# Editing a minibinder against lipoprotein HlpB

The target is lipoprotein HlpB from Mannheimia granulomatis.

Target sequence: MNILTKVGLSALLTIFLTACEKPSSPEAQKSEQTPSQTQEKVEESKDTGAQDYKALREWQDAQEKALRDTISSATNKLNEKQKSDAALMQETVNQALLSQLENIKVSAESLNIQNAEVKALKDKTLEVLTLGTEMIVEGAKMEKNPTPEAHKAFGELQTRLNQLAEQGQQLEKALKAKYEPAPQQ

Starting binder: SRDIFEPLVEIAEIEYEAIEFLLALIRREEEEEEEEEDDDDDDDDDDVREARLEAYRNFLEFFDRSR

Modelled complex:
Amino acid sequence: MNILTKVGLSALLTIFLTACEKPSSPEAQKSEQTPSQTQEKVEESKDTGAQDYKALREWQDAQEKALRDTISSATNKLNEKQKSDAALMQETVNQALLSQLENIKVSAESLNIQNAEVKALKDKTLEVLTLGTEMIVEGAKMEKNPTPEAHKAFGELQTRLNQLAEQGQQLEKALKAKYEPAPQQ
Amino acid sequence: SRDIFEPLVEIAEIEYEAIEFLLALIRREEEEEEEEEDDDDDDDDDDVREARLEAYRNFLEFFDRSR
């Protein structure tokens, strides 16, 4: 039990990986004969999935960067006294998040994904973004009128968000293994 | 390592913990109303504010890991 504490989210991802479904490794190696057919050409499905995966990854990377830039830009406009105001800090971060999350969801409508596995990751990404948006709004309401019942309900949404995010990260890991050469072992 | 899901998960955790802390302070005030020291300036808001600022600082540091 090392650090279930602050980096618990990363630890949850690790647990998620224990159920990896990729059969792994070395299955193709049946060398019945020479590498037959120009099997390199059997790519129409793989190329479509690889193109979809690349498009989705580029989109996700761009949105994550835009989200970070938006939050950093908004918080950097605050002076030192304002940065010591917790309510203002929360409002600043939450407004930047909500604004950019809406932009992300709108931009996803232009992202055409045909491959079923890649589309599952896109759909899961949107599920996470939608629930995250709702939780930011509910969290702000709850801070203005905190009750134990609302706090418990929020904790249940947090558990659901963690589950959805883990599912998305699992899908991403599987697609990464399929379409990106492993950087190291 | 960084992905589009992690900021949302982190923010949700920050909100949950902040509310838990605020509820604990409210509960403490309800159980013990020693209001004789209204000048005591024992603001529960200071504890909540400090904890929340630290949580947002950690969030921004994770967000900007280019250091």

Every structure and binding outcome here comes from computation, and none has been measured.

## 1. E13M and A18R

Both positions lie on the binder's first helix, where E13 grazes target Q158 and A18 grazes target E143. The variant is predicted to bind more weakly than the starting design, which remains the incumbent. It cannot be placed reliably on the target. Arginine near a glutamate looks attractive on paper, but the faint original contacts do not explain the loss.

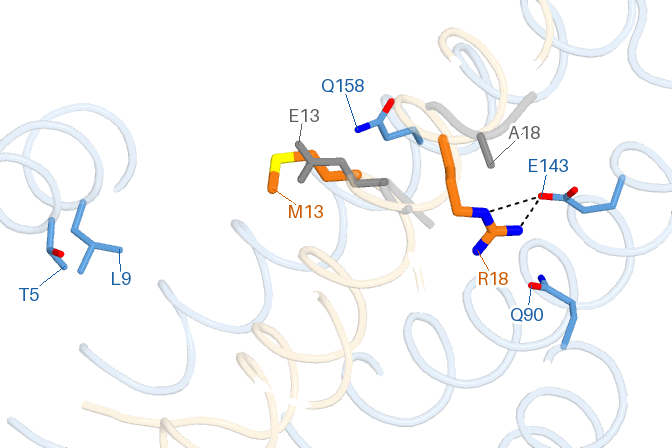
A18R and E13M near target E143 and Q158, with old side chains gray, new ones orange and target residues blue. Throughout, dashed lines are the polar contacts of just the one model drawn; the description keeps to bonds found in a majority of the models.

## 2. V9Q and I14L

Binder V9 rests against target L161, while I14 has no lasting partner. Computed binding goes up, and both edits enter the incumbent.

Q9 hydrogen-bonds to target N162 and lies against A165; L14 still makes no steady contact. Glutamine's longer reach and amide tip are the likely source of the gain, though the edits are not tested separately.

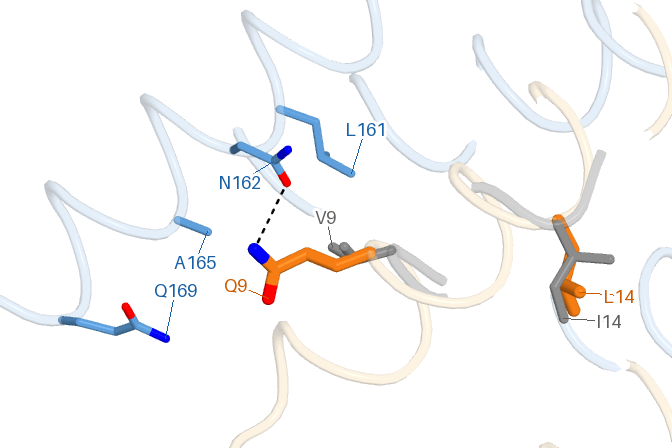
V9Q and I14L near target L161, N162 and A165, with the old binder laid onto the new pose.

## 3. R2S, A12F and L53F

Binder R2 sits near the like charge of target R68, and A12 touches target M135. On the second helix, L53 meets target S84 and A86. This variant is predicted to bind much worse and is dropped.

The binder shifts. F12 presses against target L101, G132, M135, I136 and L161, while binder L8 loses target L101. F53 has no steady partner, and S2 makes a backbone hydrogen bond to target R57. The ring at 12 may wedge the helix out of place: a well-surrounded side chain can still cost the interface as a whole.

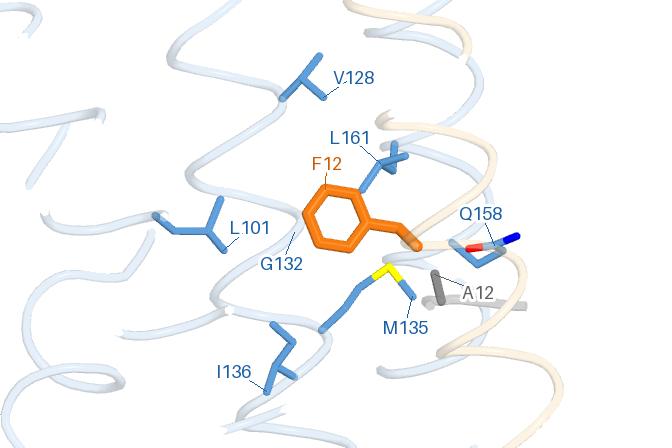
A12F among target L101, G132, M135, I136 and L161.

## 4. E20L and R49E

Binder E20 leans on target H151, and R49 hydrogen-bonds to the backbone of target S84. Computed binding goes down, so neither edit is kept.

L20 still touches H151, but E49 only rests on target A86, and the pose moves. Glutamate cannot replace arginine as a donor to a backbone carbonyl, making R49E the likelier cause.

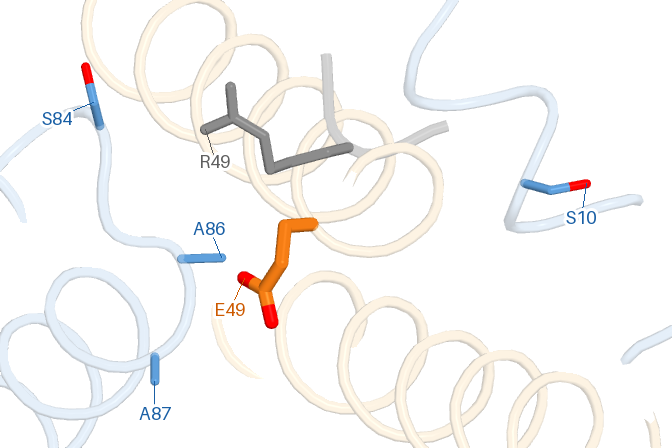
R49E beside target S84, A86 and A87.

## 5. I4L and I11H

Binder I4 only brushes target Q60, Q63, E64, I104 and T125, whereas I11 sits against target L97 and I136. The variant is predicted to bind more tightly and becomes the incumbent.

L4 settles against target Q63, E64, I104 and L129. H11 keeps isoleucine's partners and adds a hydrogen bond to target N94, although binder E15 loses its bond to target Q90. Leucine's branching may fit better, and histidine offers both a flat packing face and polar nitrogens. Either edit could account for the gain.

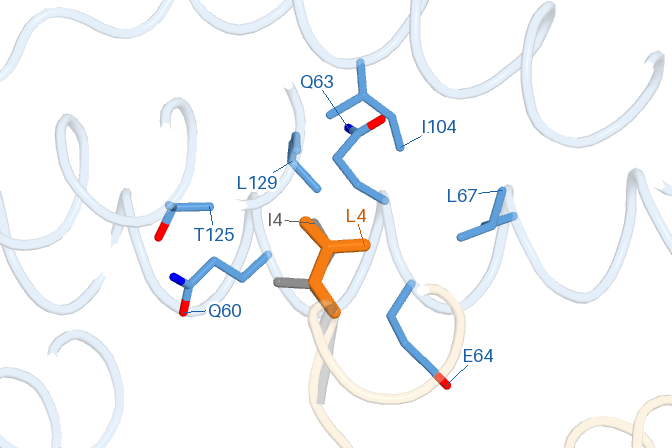
I4L near target Q63, E64, I104 and L129.

## 6. E13S and E15Q

In the incumbent, E13 hydrogen-bonds to target Q158. Binder E15 lies against target G139, F154 and E143, despite sharing the last one's negative charge. Computed binding goes down sharply, and the incumbent stands.

No dependable pose emerges. Relieving charge repulsion should help in principle, so perhaps the carboxylate at 15 matters in some unseen way, or serine is too short to reach Q158.

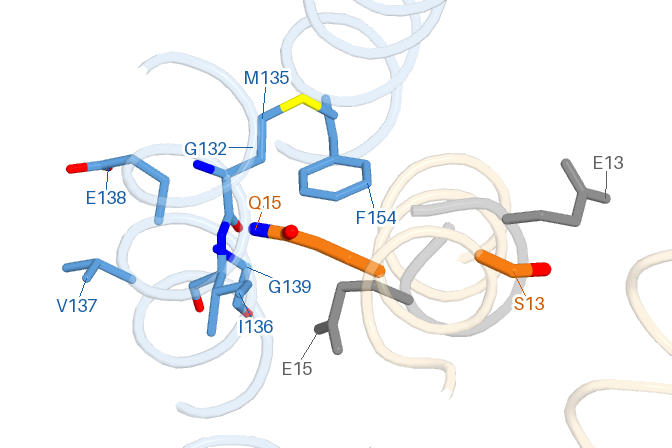
E15Q and E13S near target I136, G139 and F154, with the variant laid onto the earlier pose.

## 7. E15Q, Y16A and E17D

Binder E15 again starts beside target E143. Y16 covers target H151, F154 and G155, with a backbone hydrogen bond to H151, and E17 has no regular partner. The variant is predicted to bind far more weakly and is set aside.

Its placement is uncertain. Alanine removes a broad aromatic surface, and aspartate tends to weaken helices, so E15Q is only one suspect.

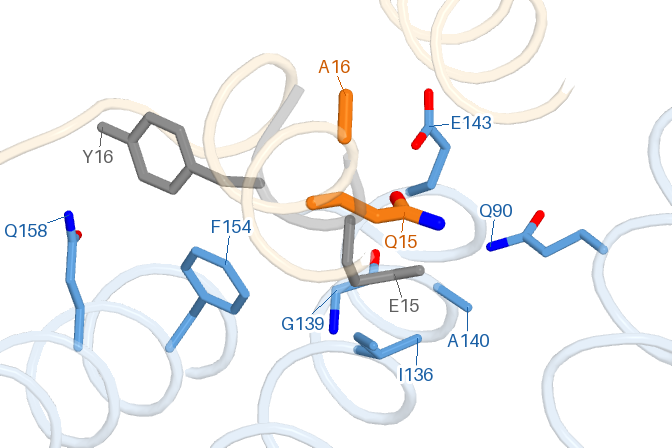
E15Q and Y16A near target G139, E143 and F154.

## 8. E15Q and I19L

The same edit at 15 now accompanies a change to binder I19, which contacts target M142, H151 and F154. Again computed binding goes down steeply, leaving the incumbent in place.

The pose is unresolved. E15Q is common to three large losses, which suggests that glutamate matters here, but it never appears alone. Leucine's different branching could also spoil the fit at 19.

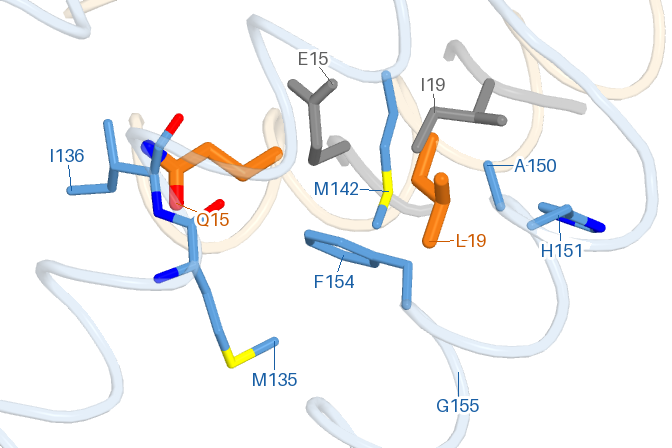
E15Q and I19L near target M142, H151 and F154, with the variant laid onto the earlier pose.

## 9. Q9N and L22A

Binder Q9 hydrogen-bonds to target N162, and L22 touches target E143 and the loop residue P146. The pair is predicted to bind much worse and is discarded.

There is no trustworthy pose to inspect. Both edits shorten a contacting side chain, so asparagine may fall short of N162 and alanine may leave the loop uncovered.

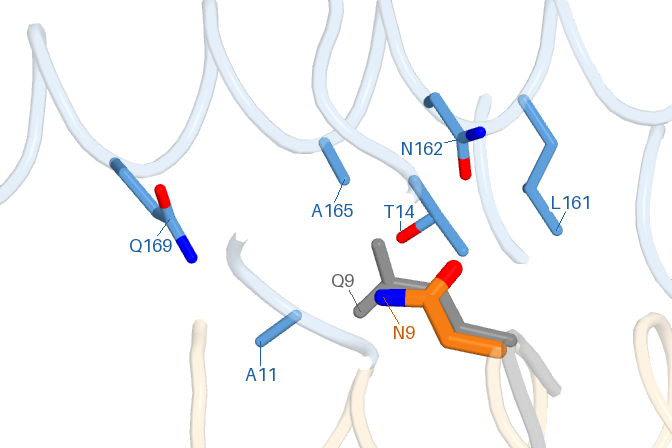
Q9N near target L161, N162 and A165.

## 10. L4M and L23I

Binder L4 nestles against target Q63, E64, I104 and L129, while L23 meets target P146, T147, P148 and H151. Computed binding goes down a long way, and both leucines stay.

The variant finds no convincing position on the target. Both swaps preserve hydrophobicity, which hints that shape matters at one or both sites: methionine is more flexible, and isoleucine branches closer to the backbone.

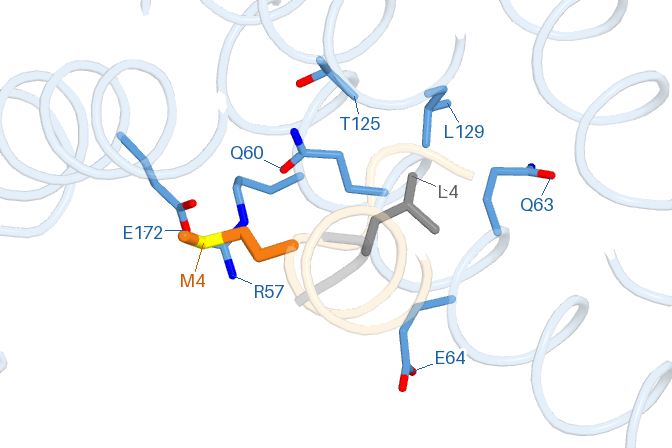
L4M near target Q63, E64 and L129, with the variant laid onto the earlier pose.

## 11. Y16S and F63Y

Binder Y16 spans target H151, F154 and G155. On the second helix, F63 lies against target R68 and makes a backbone hydrogen bond to it. The variant is predicted to bind far more weakly, so the incumbent holds.

S16 retains only target F154. Y63 touches target R68 and I71 but lacks the hydrogen bond. Losing the ring at 16 probably matters most, since a flat side chain can lie close to a helix where glycine leaves room.

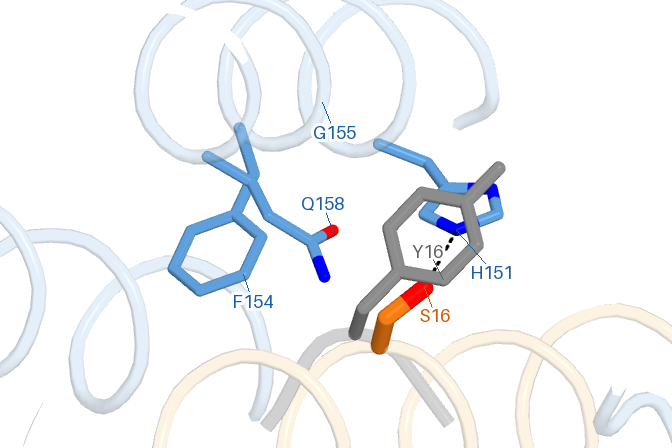
Y16S beside target H151, F154 and G155.

## 12. E15M and Y16S

Binder E15 and Y16 share target F154, with E15 also reaching G139 and E143, and Y16 reaching H151 and G155. Computed binding goes down heavily; neither edit carries forward.

M15 contacts target I136, G139 and F154, without the charge repulsion. S16 touches F154 and hydrogen-bonds to target Q158, but gives up H151 and G155. The new contacts apparently cannot make up for the missing ring, the missing glutamate, or both.

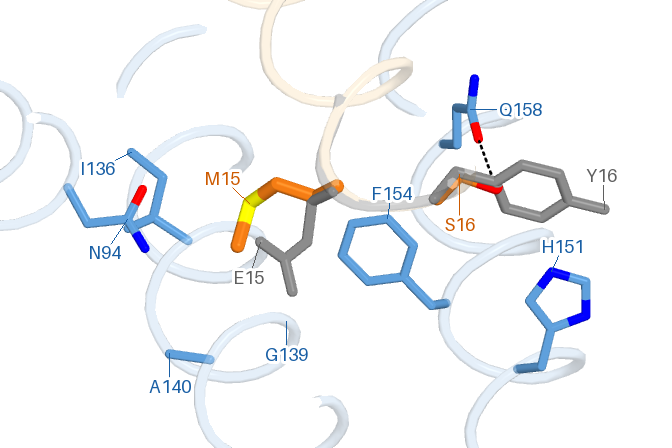
E15M and Y16S near target I136, G139, H151, F154 and Q158.

## 13. E20A and L22Y

Binder E20 touches target H151, and L22 touches target E143 and P146. Computed binding is essentially unchanged, and the incumbent is retained.

A20 and Y22 keep the same partners. Position 20 seems not to need its charge, and position 22 seems to accept a larger side chain, although opposing effects could cancel.

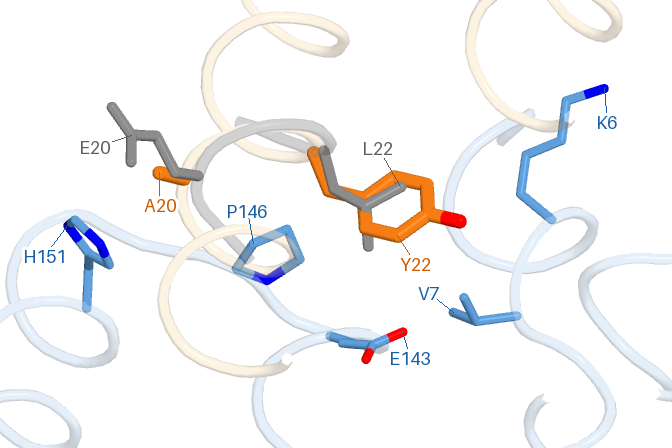
L22Y and E20A near target E143, P146 and H151.

## 14. L4R, Y16F and A18I

Binder L4 reaches target I104 and L129, Y16 covers target H151, F154 and G155, and A18 skims target E143. This combination is predicted to bind much worse and is not kept.

No reliable pose is found. Arginine brings charge into a partly hydrophobic site, a plausible cause. With three simultaneous edits, we cannot tell whether tyrosine's hydroxyl matters.

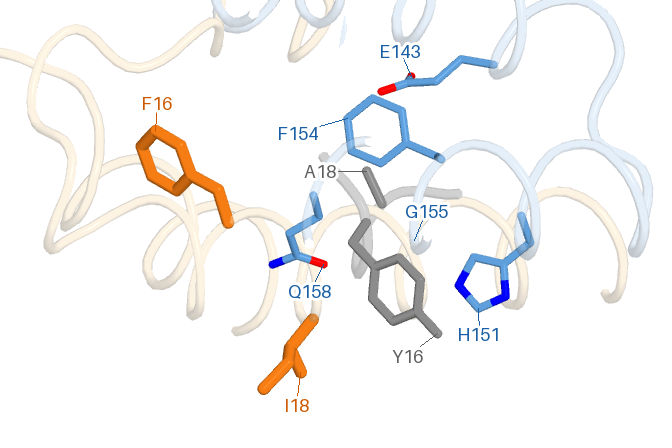
Y16F and A18I near target E143, H151 and F154, with the variant laid onto the earlier pose.

## 15. F5V and Q9I

Binder F5 lies across target T125, V128, A165 and G168, and Q9 bonds to target N162. Computed binding goes down markedly, and the incumbent remains.

The binder's position is again uncertain. Valine probably cannot fill the ring's space, and isoleucine has no amide to offer N162. The starting design has a pose with valine at 9, so suspicion falls more on F5V.

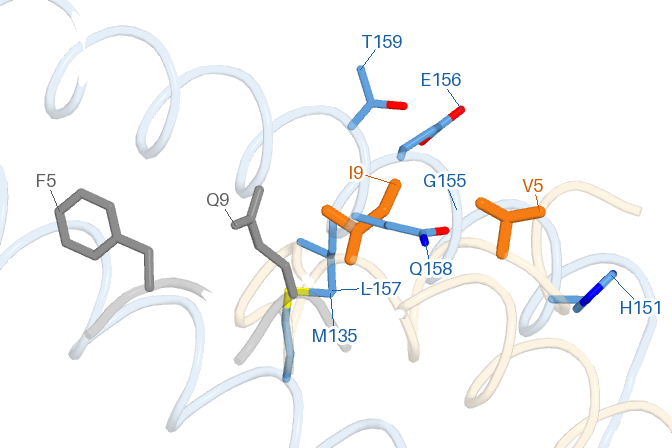
F5V and Q9I with target M135, H151 and Q158, the variant laid onto the earlier pose.

## 16. A18Y, E29Q and A55L

Binder A18 hardly reaches target E143, and neither E29 nor A55 has a steady partner. The variant is predicted to bind better, and all three edits are kept.

Y18 lies against E143, while Q29 and L55 make no lasting contact. Binder I19 gains target E143 but loses F154, and binder L22 loses E143. The ring's broad face may help where arginine and isoleucine bring no evident benefit, but indirect effects of the other edits cannot be excluded.

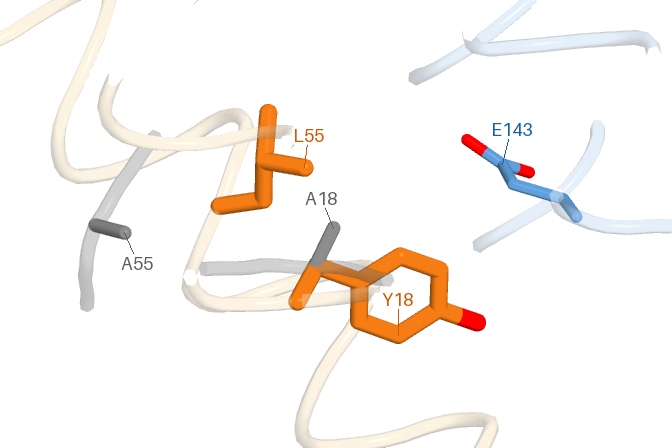
A18Y and A55L with target E143.

## The resulting design

Variant 16 is the best overall, carrying I4L, V9Q, I11H, I14L, A18Y, E29Q and A55L. It is predicted to bind far more tightly than the starting design, with a confidently modelled interface.

Final binder: SRDLFEPLQEHAELEYEYIEFLLALIRRQEEEEEEEEDDDDDDDDDDVREARLELYRNFLEFFDRSR

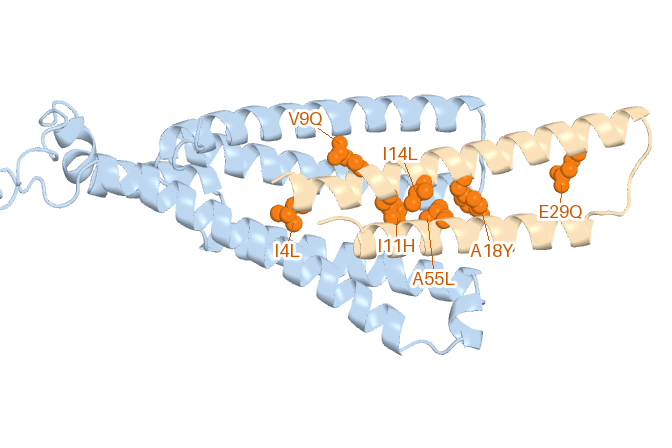
The final complex, with the target pale blue, the binder pale orange and side chains that differ from the start as orange spheres.

## What the predictions favor

The binder's first helix carries most of the interface. The predictions favor leucine at 4 near target Q63 and E64, phenylalanine at 5 against V128 and A165, and leucine at 8 against L101 and L129, with a small residue at 12 beside M135. Polar side chains suit positions where they reach a partner: binder Q9 with target N162, and binder H11 with target N94.

Further along, the favored set is binder E15 and Y18 beside target E143, Y16 over target H151 to G155, I19 against target M142, and L23 on the P146 loop. Position 20 appears tolerant, and 22 takes leucine or tyrosine. On the second helix, binder R52 and Y56 hydrogen-bond to target Q90 and N94, while L53, F59, L60 and F63 supply hydrophobic contact.

The predictions disfavor variants that shrink the rings at 5 or 16, enlarge 12, replace E13 or E15, swap out the leucines at 4 or 23, or reverse the charge at 49. Because every edit comes with others, these preferences are inferences from combinations.